Substitutions in a minibinder against a Mut7-C RNase domain protein

The binder covers a surface of the Mut7-C RNase domain-containing protein from Ferrimonas balearica that is made of two helical segments, a short stretch of strand and the surrounding loops. Arginines are plentiful there, interspersed with histidines and with aromatic and aliphatic side chains. The binder has 81 residues and meets this surface with two helices. All structures and binding effects described here come from computation, not from measurement.

Target sequence: MNAANPRFLTDAMLIRLARWLRALGYDTLDCPGANDAQLVARANDQQRWLLTRDRALLSELRPATALYIVSQQPLEQLGQVLSHFQLTPTHIPFSRCMLCNRPLVLLSPDVSLPTYASHRTNELCKRCPACNRVYWFGAHANRMTQTLNRAGLLPPG

Starting binder sequence: NEEEEKQLYKLKYQLKYLYIDLEELQEEMKKLKKKIKKSKGSEEGKKLKNEFYEVQEDFKSFLAEYNEIKEEYDKRKRERQ

Here is the predicted structure of the unmutated complex.
Amino acid sequence: MNAANPRFLTDAMLIRLARWLRALGYDTLDCPGANDAQLVARANDQQRWLLTRDRALLSELRPATALYIVSQQPLEQLGQVLSHFQLTPTHIPFSRCMLCNRPLVLLSPDVSLPTYASHRTNELCKRCPACNRVYWFGAHANRMTQTLNRAGLLPPG
Amino acid sequence: NEEEEKQLYKLKYQLKYLYIDLEELQEEMKKLKKKIKKSKGSEEGKKLKNEFYEVQEDFKSFLAEYNEIKEEYDKRKRERQ
């Protein structure tokens, strides 16, 4: 494991940020239904940086490591995180499930695909072992990459 | 009971994340339609039209996935009553 890889925990207001961080391969947990004290306890226990827009949480509960997220706009939030931790992603690696944060596993070519992915037989696919979602390099992945490029969040390539 | 409640929350969150994917793909299609109208049959327009169809295929795939999970969620929710 690389020592320079921060791990994150996001509050409920940052679901789009969490999705982007996971897309870029960063370990980013959320806690559905948790109150503020439970969030801070989980972040401290697992040594995660708590990402939040809640100033009162930070001042009153004082998590061990946290970053206040300034903008309401998801790409600006992502930019803040990348800049703060000096992270320089170059592409979307498909290494983590965007829904549940679990590392993806490569599907063998002879495993049958779910209906929604059945036309992707000529592509390398990955699967989330927790929620079974299948991922492939398609138009959406390319458009997500272009979105990051236009926002200046990936190196020009 | 406790395991059913956990499973219901899990499905609910998966639907929230998938809905974000669907919204983004829908917005991408809208933007491409505007660009295609401005290109009026140029070589750039043909390229944009191909991009639109590729995004549309991903949208159909994600919608099918959403509907499968939504159906399971609704079924479990009804059975709890």
């Amino acid at each position: 494991m690389n020592a320079a890889n921060p791990r994150f925990l996001t509050d409920a207001m940052l679901i789009r940020l969490a999705r982007w961080l996971r897309a870029l391969g960063y370990d980013t947990l959320d806690c559905p239904g948790a109150n503020d004290a439970q969030l801070v306890a989980r972040a401290n226990d697992q040594q995660r940086w708590l990402l939040t827009r809640d100033r009162a949480l930070l001042s009153e509960l004082r998590p061990a490591t946290a970053l206040y997220i300034v903008s309401q706009q998801p790409l600006e939030q992502l930019g803040q995180v990348l800049s703060h931790f000096q992270l320089t992603p170059t592409h979307i690696p498909f290494s983590r499930c965007m829904l549940c944060n679990r590392p993806l596993v490569l599907l063998s070519p002879d495993v049958s695909l779910p209906t929604y992915a059945s036309h992707r037989t000529n592509e390398l696919c990955k699967r989330c072992p927790a929620c079974n979602r299948v991922y492939w390099f398609g138009a959406h992945a390319n458009r997500m990459t272009q979105t990051l490029n236009r926002a200046g969040l990936l190196p020009p390539g | 009971n406790e395991e059913e409640e956990k499973q219901l929350y899990k499905l609910k969150y998966q639907l929230k994340y998938l809905y974000i994917d669907l919204e983004e793909l829908q917005e991408e299609m809208k933007k491409l339609k505007k660009k295609i109208k401005k290109s009026k049959g140029s070589e750039e327009g043909k390229k944009l039209k191909n991009e639109f169809y590729e995004v549309q295929e991903d949208f159909k795939s994600f919608l099918a996935e959403y509907n499968e999970i939504k159906e399971e969620y609704d079924k479990r929710k009804r059975e709890r009553q």

Each trial modifies the baseline, meaning the best design up to that point, and is compared with it. Substitutions are always in the binder.

Trial 1. Y13E replaces a helix 1 tyrosine that rests against target D30 and P32. D58P replaces a helix 2 aspartate that forms a salt bridge with target R120 and hydrogen bonds to the backbone of A139 and H140. The pair is predicted to hurt binding, and the baseline stays. The variant cannot be placed on the target with confidence. Proline may disrupt the helix as well as remove a polar anchor, and glutamate may be repelled by target D30, but these effects cannot be separated.

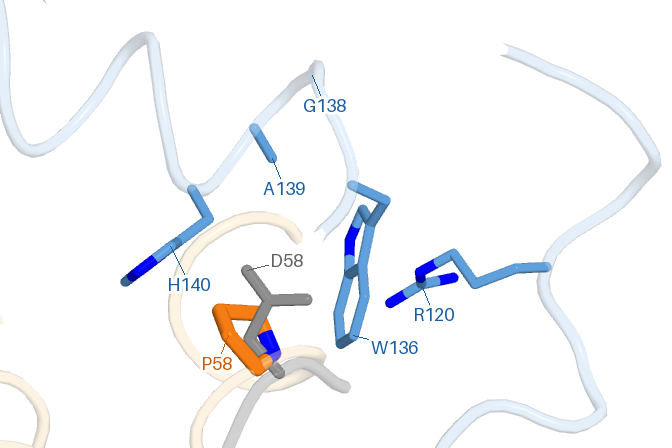
D58P near target R120, A139 and H140, with the old side chain in gray, the new one in orange and target residues in blue. Only one of the repeated predictions is pictured each time, with dashes for its possible hydrogen bonds; the text goes by what most predictions agree on, which may be fewer bonds.

Trial 2. L25D puts an acid in place of a helix 1 leucine that lies against target H140. In the model, this seems to matter little for binding, and the baseline is kept. The aspartate pairs with target R143, while binder Y17 loses its hydrogen bond to target D30 and binder L18 leaves target L99. The new salt bridge may merely offset what is lost.

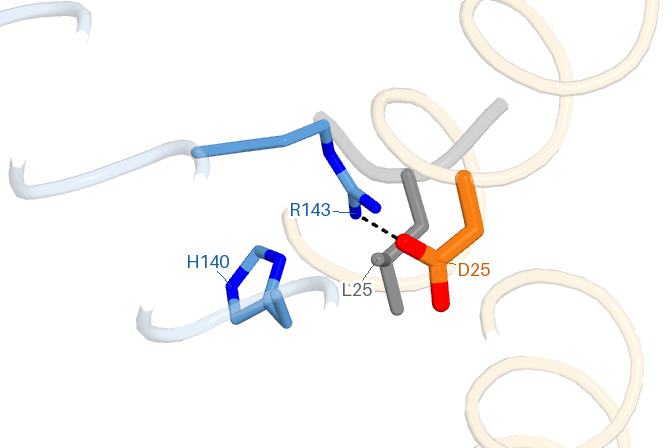
L25D with target H140 and R143.

Trial 3. D21G removes a helix 1 carboxylate that bridges target R19 and R133, and A64H enlarges a helix 2 residue that only grazes target Y116. The takeaway is that predicted binding deteriorates sharply, so neither is retained. No reliable binding geometry emerges. Glycine cannot balance the arginines and favors helix poorly, which makes D21G a plausible cause, although crowding by the histidine is not excluded.

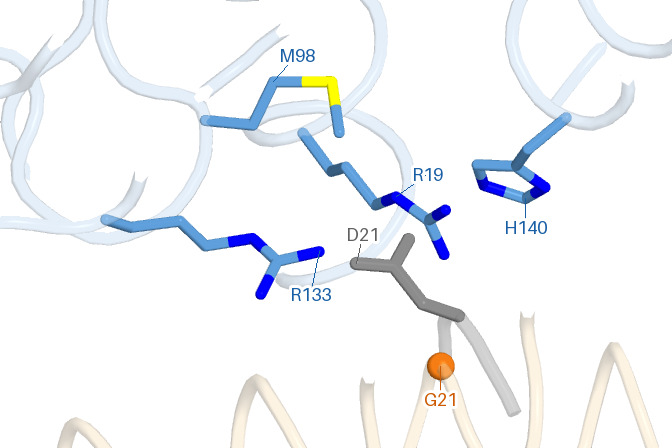
D21G with target R19, R133 and H140.

Trial 4. Q14F alters a helix 1 glutamine that touches target L99. S61T alters a helix 2 serine that sits against target Y116 and W136 and hydrogen bonds to the Y116 backbone. Together they leave predicted binding to the target about the same, and the baseline stands. The phenylalanine reaches target C131 as well as L99, and the threonine hydrogen bonds to H119 instead of Y116. Binder D58 no longer rests against target H140. Both sites appear to have room for a larger residue, with no net benefit from this pair.

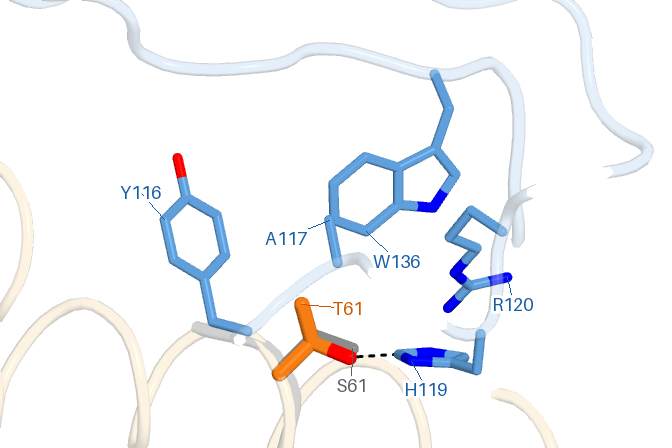
S61T with target Y116, H119 and W136.

Trial 5. Y17K replaces a helix 1 tyrosine that lies across target I15, R19 and L99 and hydrogen bonds to R22 and D30. F62K replaces a helix 2 phenylalanine set against target W136 and H140. The two lysines seem to hurt modelled binding severely and are discarded. The prediction yields no trustworthy arrangement of the complex. Each helix loses an aromatic contact and gains a positive charge facing an arginine-rich surface, and either change could be responsible.

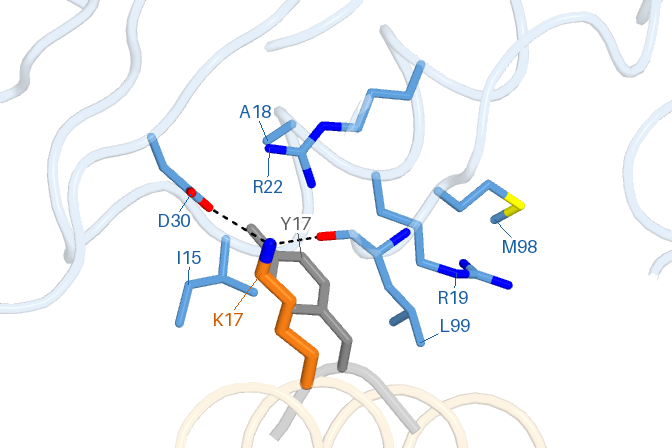
Y17K with target I15, R19, R22, D30 and L99.

Trial 6. Y13F removes the hydroxyl from the tyrosine beside target D30 and P32, while Y17D exchanges the ring over target I15, R19 and L99 for a short acid. Overall, predicted binding holds roughly steady, and the baseline is unchanged. The binder, however, adopts a different pose, with F13 against target M13 and D17 against target R16. The result therefore does not show that the original interface can do without these tyrosines.

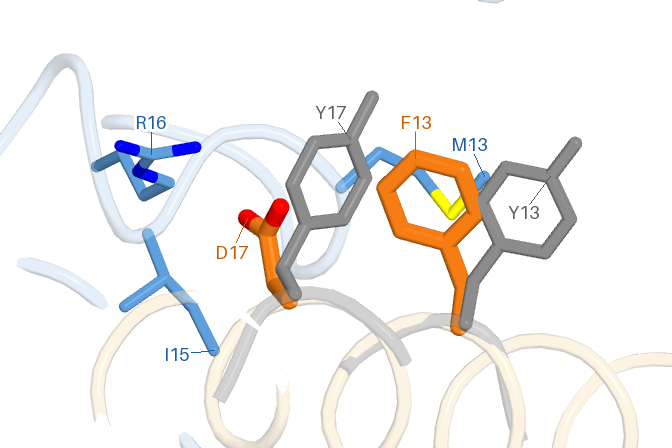
Y17D and Y13F with target M13, I15 and R16, the old binder being superimposed on the new pose.

Trial 7. Y17M replaces the same tyrosine, with its hydrogen bonds to target R22 and D30, by a flexible nonpolar residue. E28D shortens a helix 1 glutamate that touches target R143. The pair is predicted to help binding greatly, and this design becomes the baseline. The methionine keeps the contacts with I15, R19 and L99 but not the hydrogen bonds, and the aspartate forms a salt bridge with R143. Binder Y13 now hydrogen bonds to target D30, and binder E24 and V55 meet target H140 and A139, respectively. A better placed carboxylate is a plausible source of the gain, though this trial alone cannot assign it.

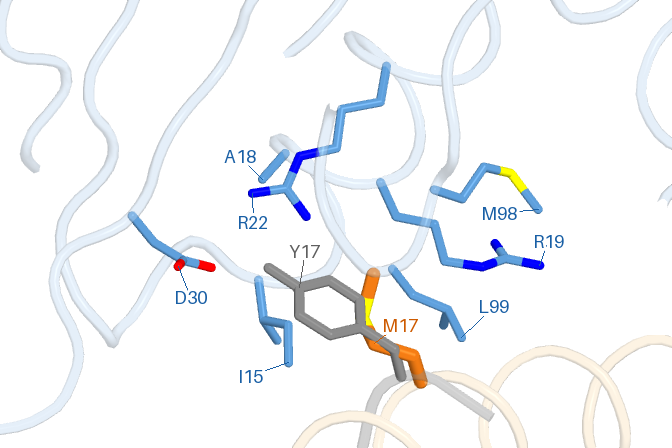
Y17M with target I15, R19, R22, D30 and L99.

Trial 8. I20A trims a helix 1 isoleucine that lies against target R16 and R19. This substitution seems to hurt computed binding badly and is not kept. The alanine makes no lasting contact with the target. Binder E23 and E24 also lose their salt bridges to R16 and R19, and binder D21 loses a hydrogen bond to target H140. The isoleucine probably supports the aliphatic stems of the arginines, holding their charged ends where the binder's acids can reach them.

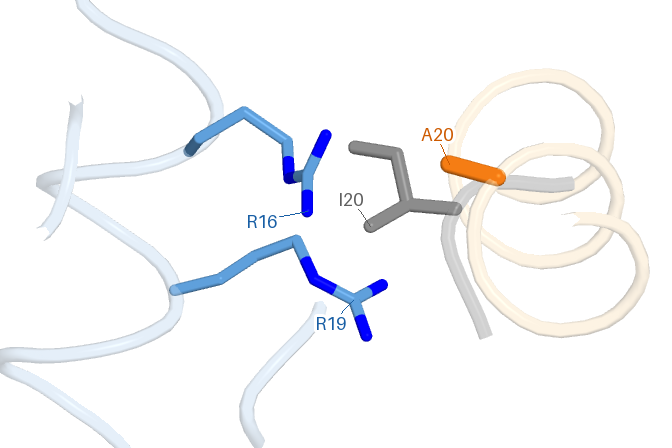
I20A with target R16 and R19.

Trial 9. E23D shortens the glutamate paired with target R16, and L32W enlarges a residue farther along helix 1 that touches target R143. The net result is that predicted binding deteriorates markedly, and the baseline remains. The aspartate hardly reaches R16, which pairs with binder E24 instead. The tryptophan still contacts R143, but the salt bridge from binder E51 to that arginine disappears, as does the D21 hydrogen bond to target H140. Too little reach at position 23 and too much bulk at 32 are both possible explanations.

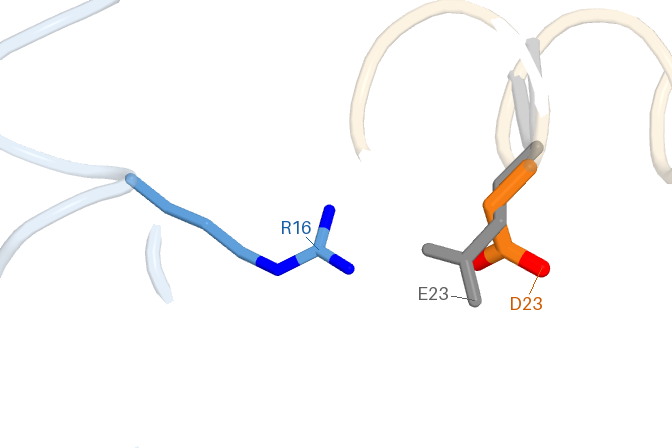
E23D with target R16.

Trial 10. L32T places a smaller, polar residue at the leucine beside target R143. E57V replaces a helix 2 glutamate that only brushes target H119 and R120. The combination is predicted to hurt binding considerably and is set aside. The threonine has no consistent target contact, and the valine remains marginal. Among other shifts, binder Y13 leaves target I15 and binder D21 again loses its bond to H140. Both new residues are beta-branched and may weaken their helices, but the contacts do not identify a single cause.

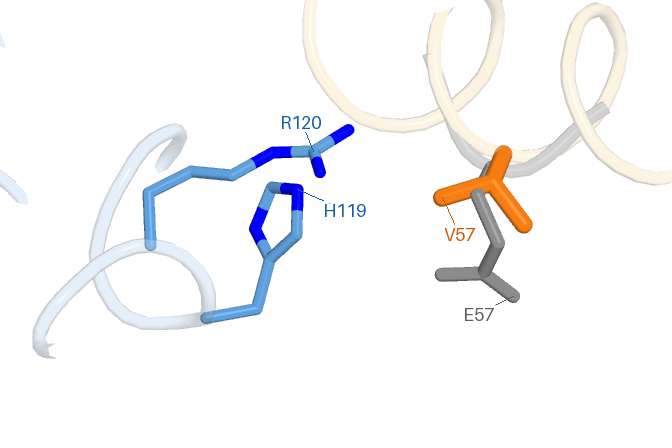
E57V with target H119 and R120.

Trial 11. E57D shortens the glutamate at the fringe of target H119 and R120. E65M replaces a helix 2 glutamate that touches target Y116 and forms a salt bridge with R133. In the model, these seem to help binding, and both enter the baseline. The aspartate hydrogen bonds to H119 and pairs with R120. The methionine gives up the salt bridge but lies against Y116, R133 and W136. The shorter acid appears better aligned with its partners, and a nonpolar chain suits the two aromatic rings, so either or both may contribute.

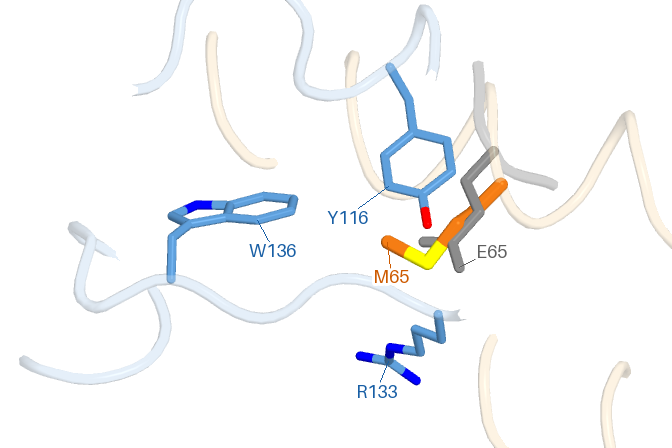
E65M with target Y116, R133 and W136.

Trial 12. D57G removes the aspartate that engages target H119 and R120, and F62M replaces the ring against target W136 and H140. The upshot is that predicted binding deteriorates steeply, and the baseline is retained. The glycine makes no stable contact, the methionine keeps H140 but loses W136, and binder S61 loses a hydrogen bond to target R120. Helix 2 thus gives up both polar and aromatic contacts, and the share of each in the decline is unknown.

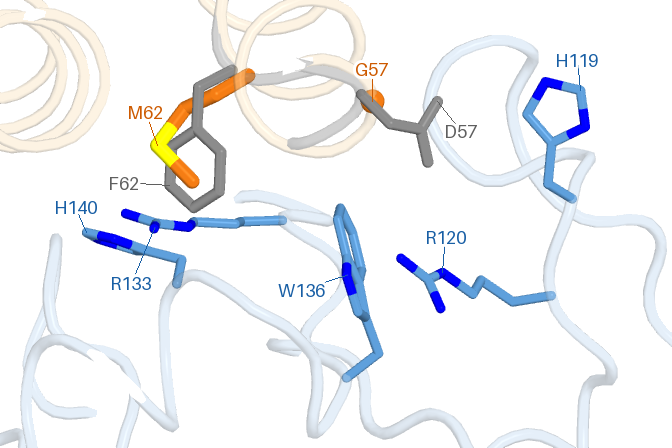
F62M and D57G with target H119, R120, W136 and H140.

Trial 13. E51Y replaces a helix 2 glutamate paired with target R143, and E54H replaces another that makes only glancing contact with target A139. The pair is predicted to hurt binding substantially and is dropped. The tyrosine rests on A139, while the histidine stays peripheral. Binder E24 picks up a salt bridge to R143, and binder D58 no longer lies against target H140. Removing two negative charges near a basic patch probably costs more than the new contacts return.

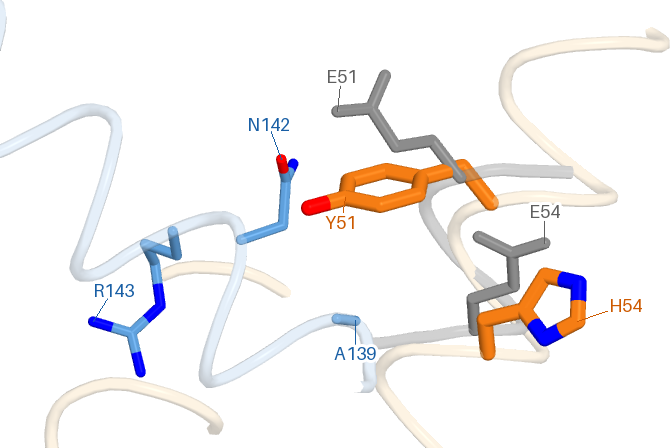
E51Y and E54H with target A139, N142 and R143.

Trial 14. Y13Q replaces the tyrosine that, in this baseline, touches target I15, D30 and P32 and hydrogen bonds to D30. The change seems not to matter much for predicted binding, and tyrosine stays. Glutamine preserves the contacts with I15 and P32 but not D30, and binder M17 loses contact with target R19. Neither the ring nor its hydrogen bond appears essential in this setting.

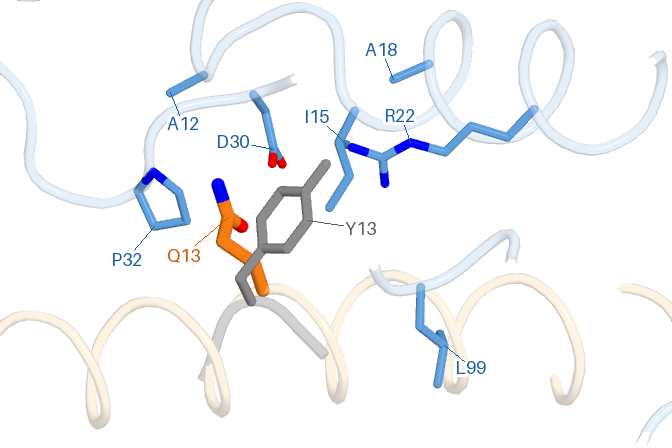
Y13Q with target I15, D30 and P32.

Trial 15. D28L removes the carboxylate paired with target R143, and E68Q neutralizes a helix 2 glutamate that lies against target Y116. The takeaway is that computed binding deteriorates greatly, so the baseline holds. Leucine still touches R143 but cannot pair with its charge, and the glutamine scarcely meets Y116. The salt bridge from binder E51 to R143 is lost too. The result fits a need for acidic partners around R143, although E68Q may share responsibility.

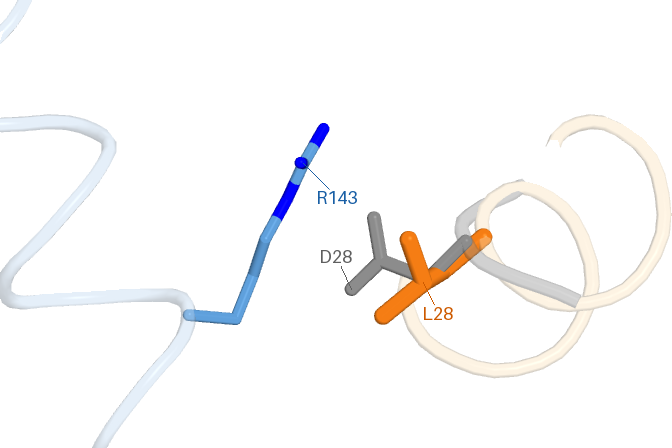
D28L with target R143.

Trial 16. M17Y returns tyrosine to the position where methionine contacts target I15, R19 and L99. It is predicted to help binding to the target and is carried into the baseline. The ring keeps those contacts and restores the hydrogen bonds to target R22 and D30, while binder Y13 gives up its own bond to D30. Tyrosine probably suits the site because it covers a nonpolar patch and also reaches the polar rim. This suggests that the gain in trial 7 came from E28D, although the baseline has since changed at positions 57 and 65.

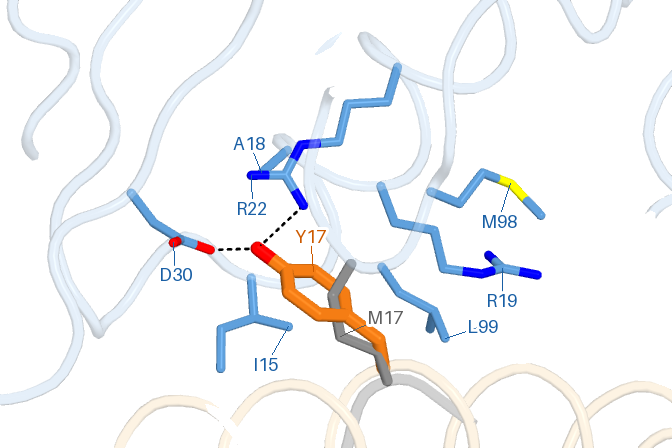
M17Y with target I15, R19, R22, D30 and L99.

Trial 17. L18M replaces a helix 1 leucine that touches target L99. The substitution seems to make little difference to modelled binding, and leucine is kept. Methionine retains L99 and extends to target R133. Either nonpolar side chain apparently serves, and the extra reach brings no evident advantage.

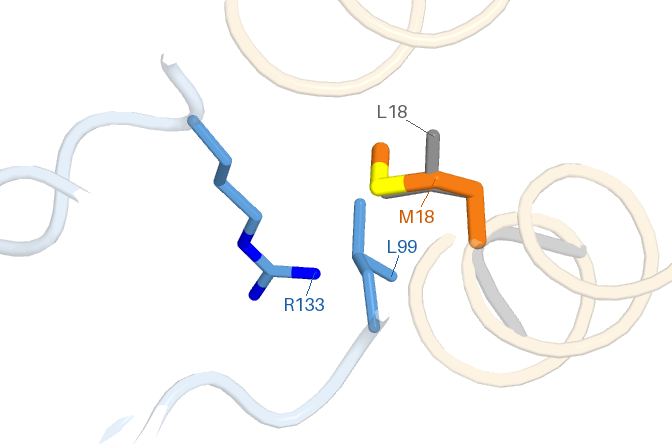
L18M with target L99 and R133.

Trial 18. L25Q puts a neutral polar residue in place of the leucine against target H140. On balance, predicted binding holds steady, and the baseline is unaltered. Glutamine keeps the H140 contact, while binder E24 loses H140 and binder M65 loses target W136. Together with trial 2, this suggests that position 25 need not be hydrophobic.

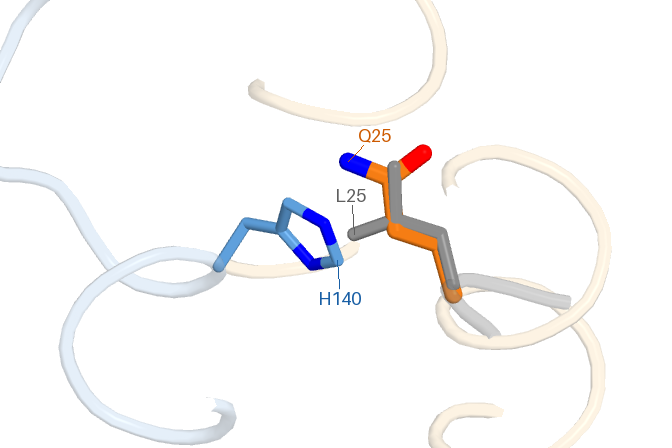
L25Q with target H140.

The best design overall is that of trial 16. It differs from the start by E28D, E57D and E65M, its predicted binding is much better, and its interface is modelled with confidence.

Final binder sequence: NEEEEKQLYKLKYQLKYLYIDLEELQEDMKKLKKKIKKSKGSEEGKKLKNEFYEVQDDFKSFLAMYNEIKEEYDKRKRERQ

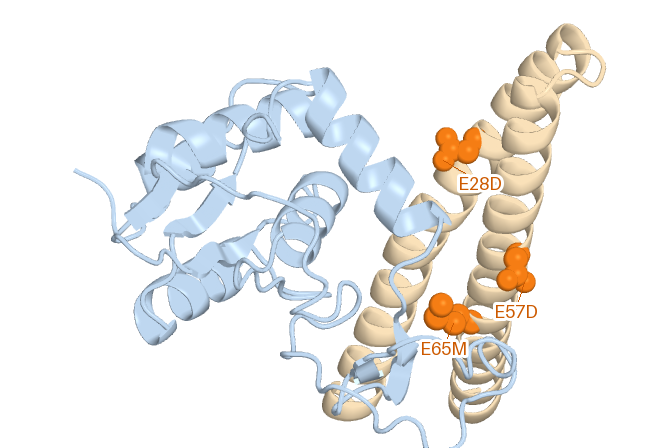
The final complex, with the target in pale blue, the binder in pale orange and the side chains that differ from the start as orange spheres.

The predictions favor a binder that meets this target's basic residues with well-placed acids. On helix 1, binder D21 and E24 pair with target R19, E23 with R16, and D28 with R143. On helix 2, E51 also pairs with R143, while D57 and D58 engage R120 and, respectively, H119 and the backbone of A139 and H140. Length appears to matter as well as charge: aspartate forms salt bridges at 28 and 57 that glutamate does not, whereas the one at 23 forms with glutamate and not aspartate.

Among these charges, the models favor a substantial aliphatic residue at binder position 20, against target R16 and R19, and tyrosine over methionine at 17. These preferences have the most direct support, since each is tested alone. Phenylalanine at 62 and methionine at 65, covering target W136 and its neighbors, are supported only by paired substitutions, as is leucine at 32. Positions 13, 18 and 25, and probably 14 and 61, allow some variation. The predictions argue against shrinking I20 and, less directly, against removing the paired acids, replacing the aromatic residues at 17 and 62 with lysine, or placing glycine or proline in the contacting helices.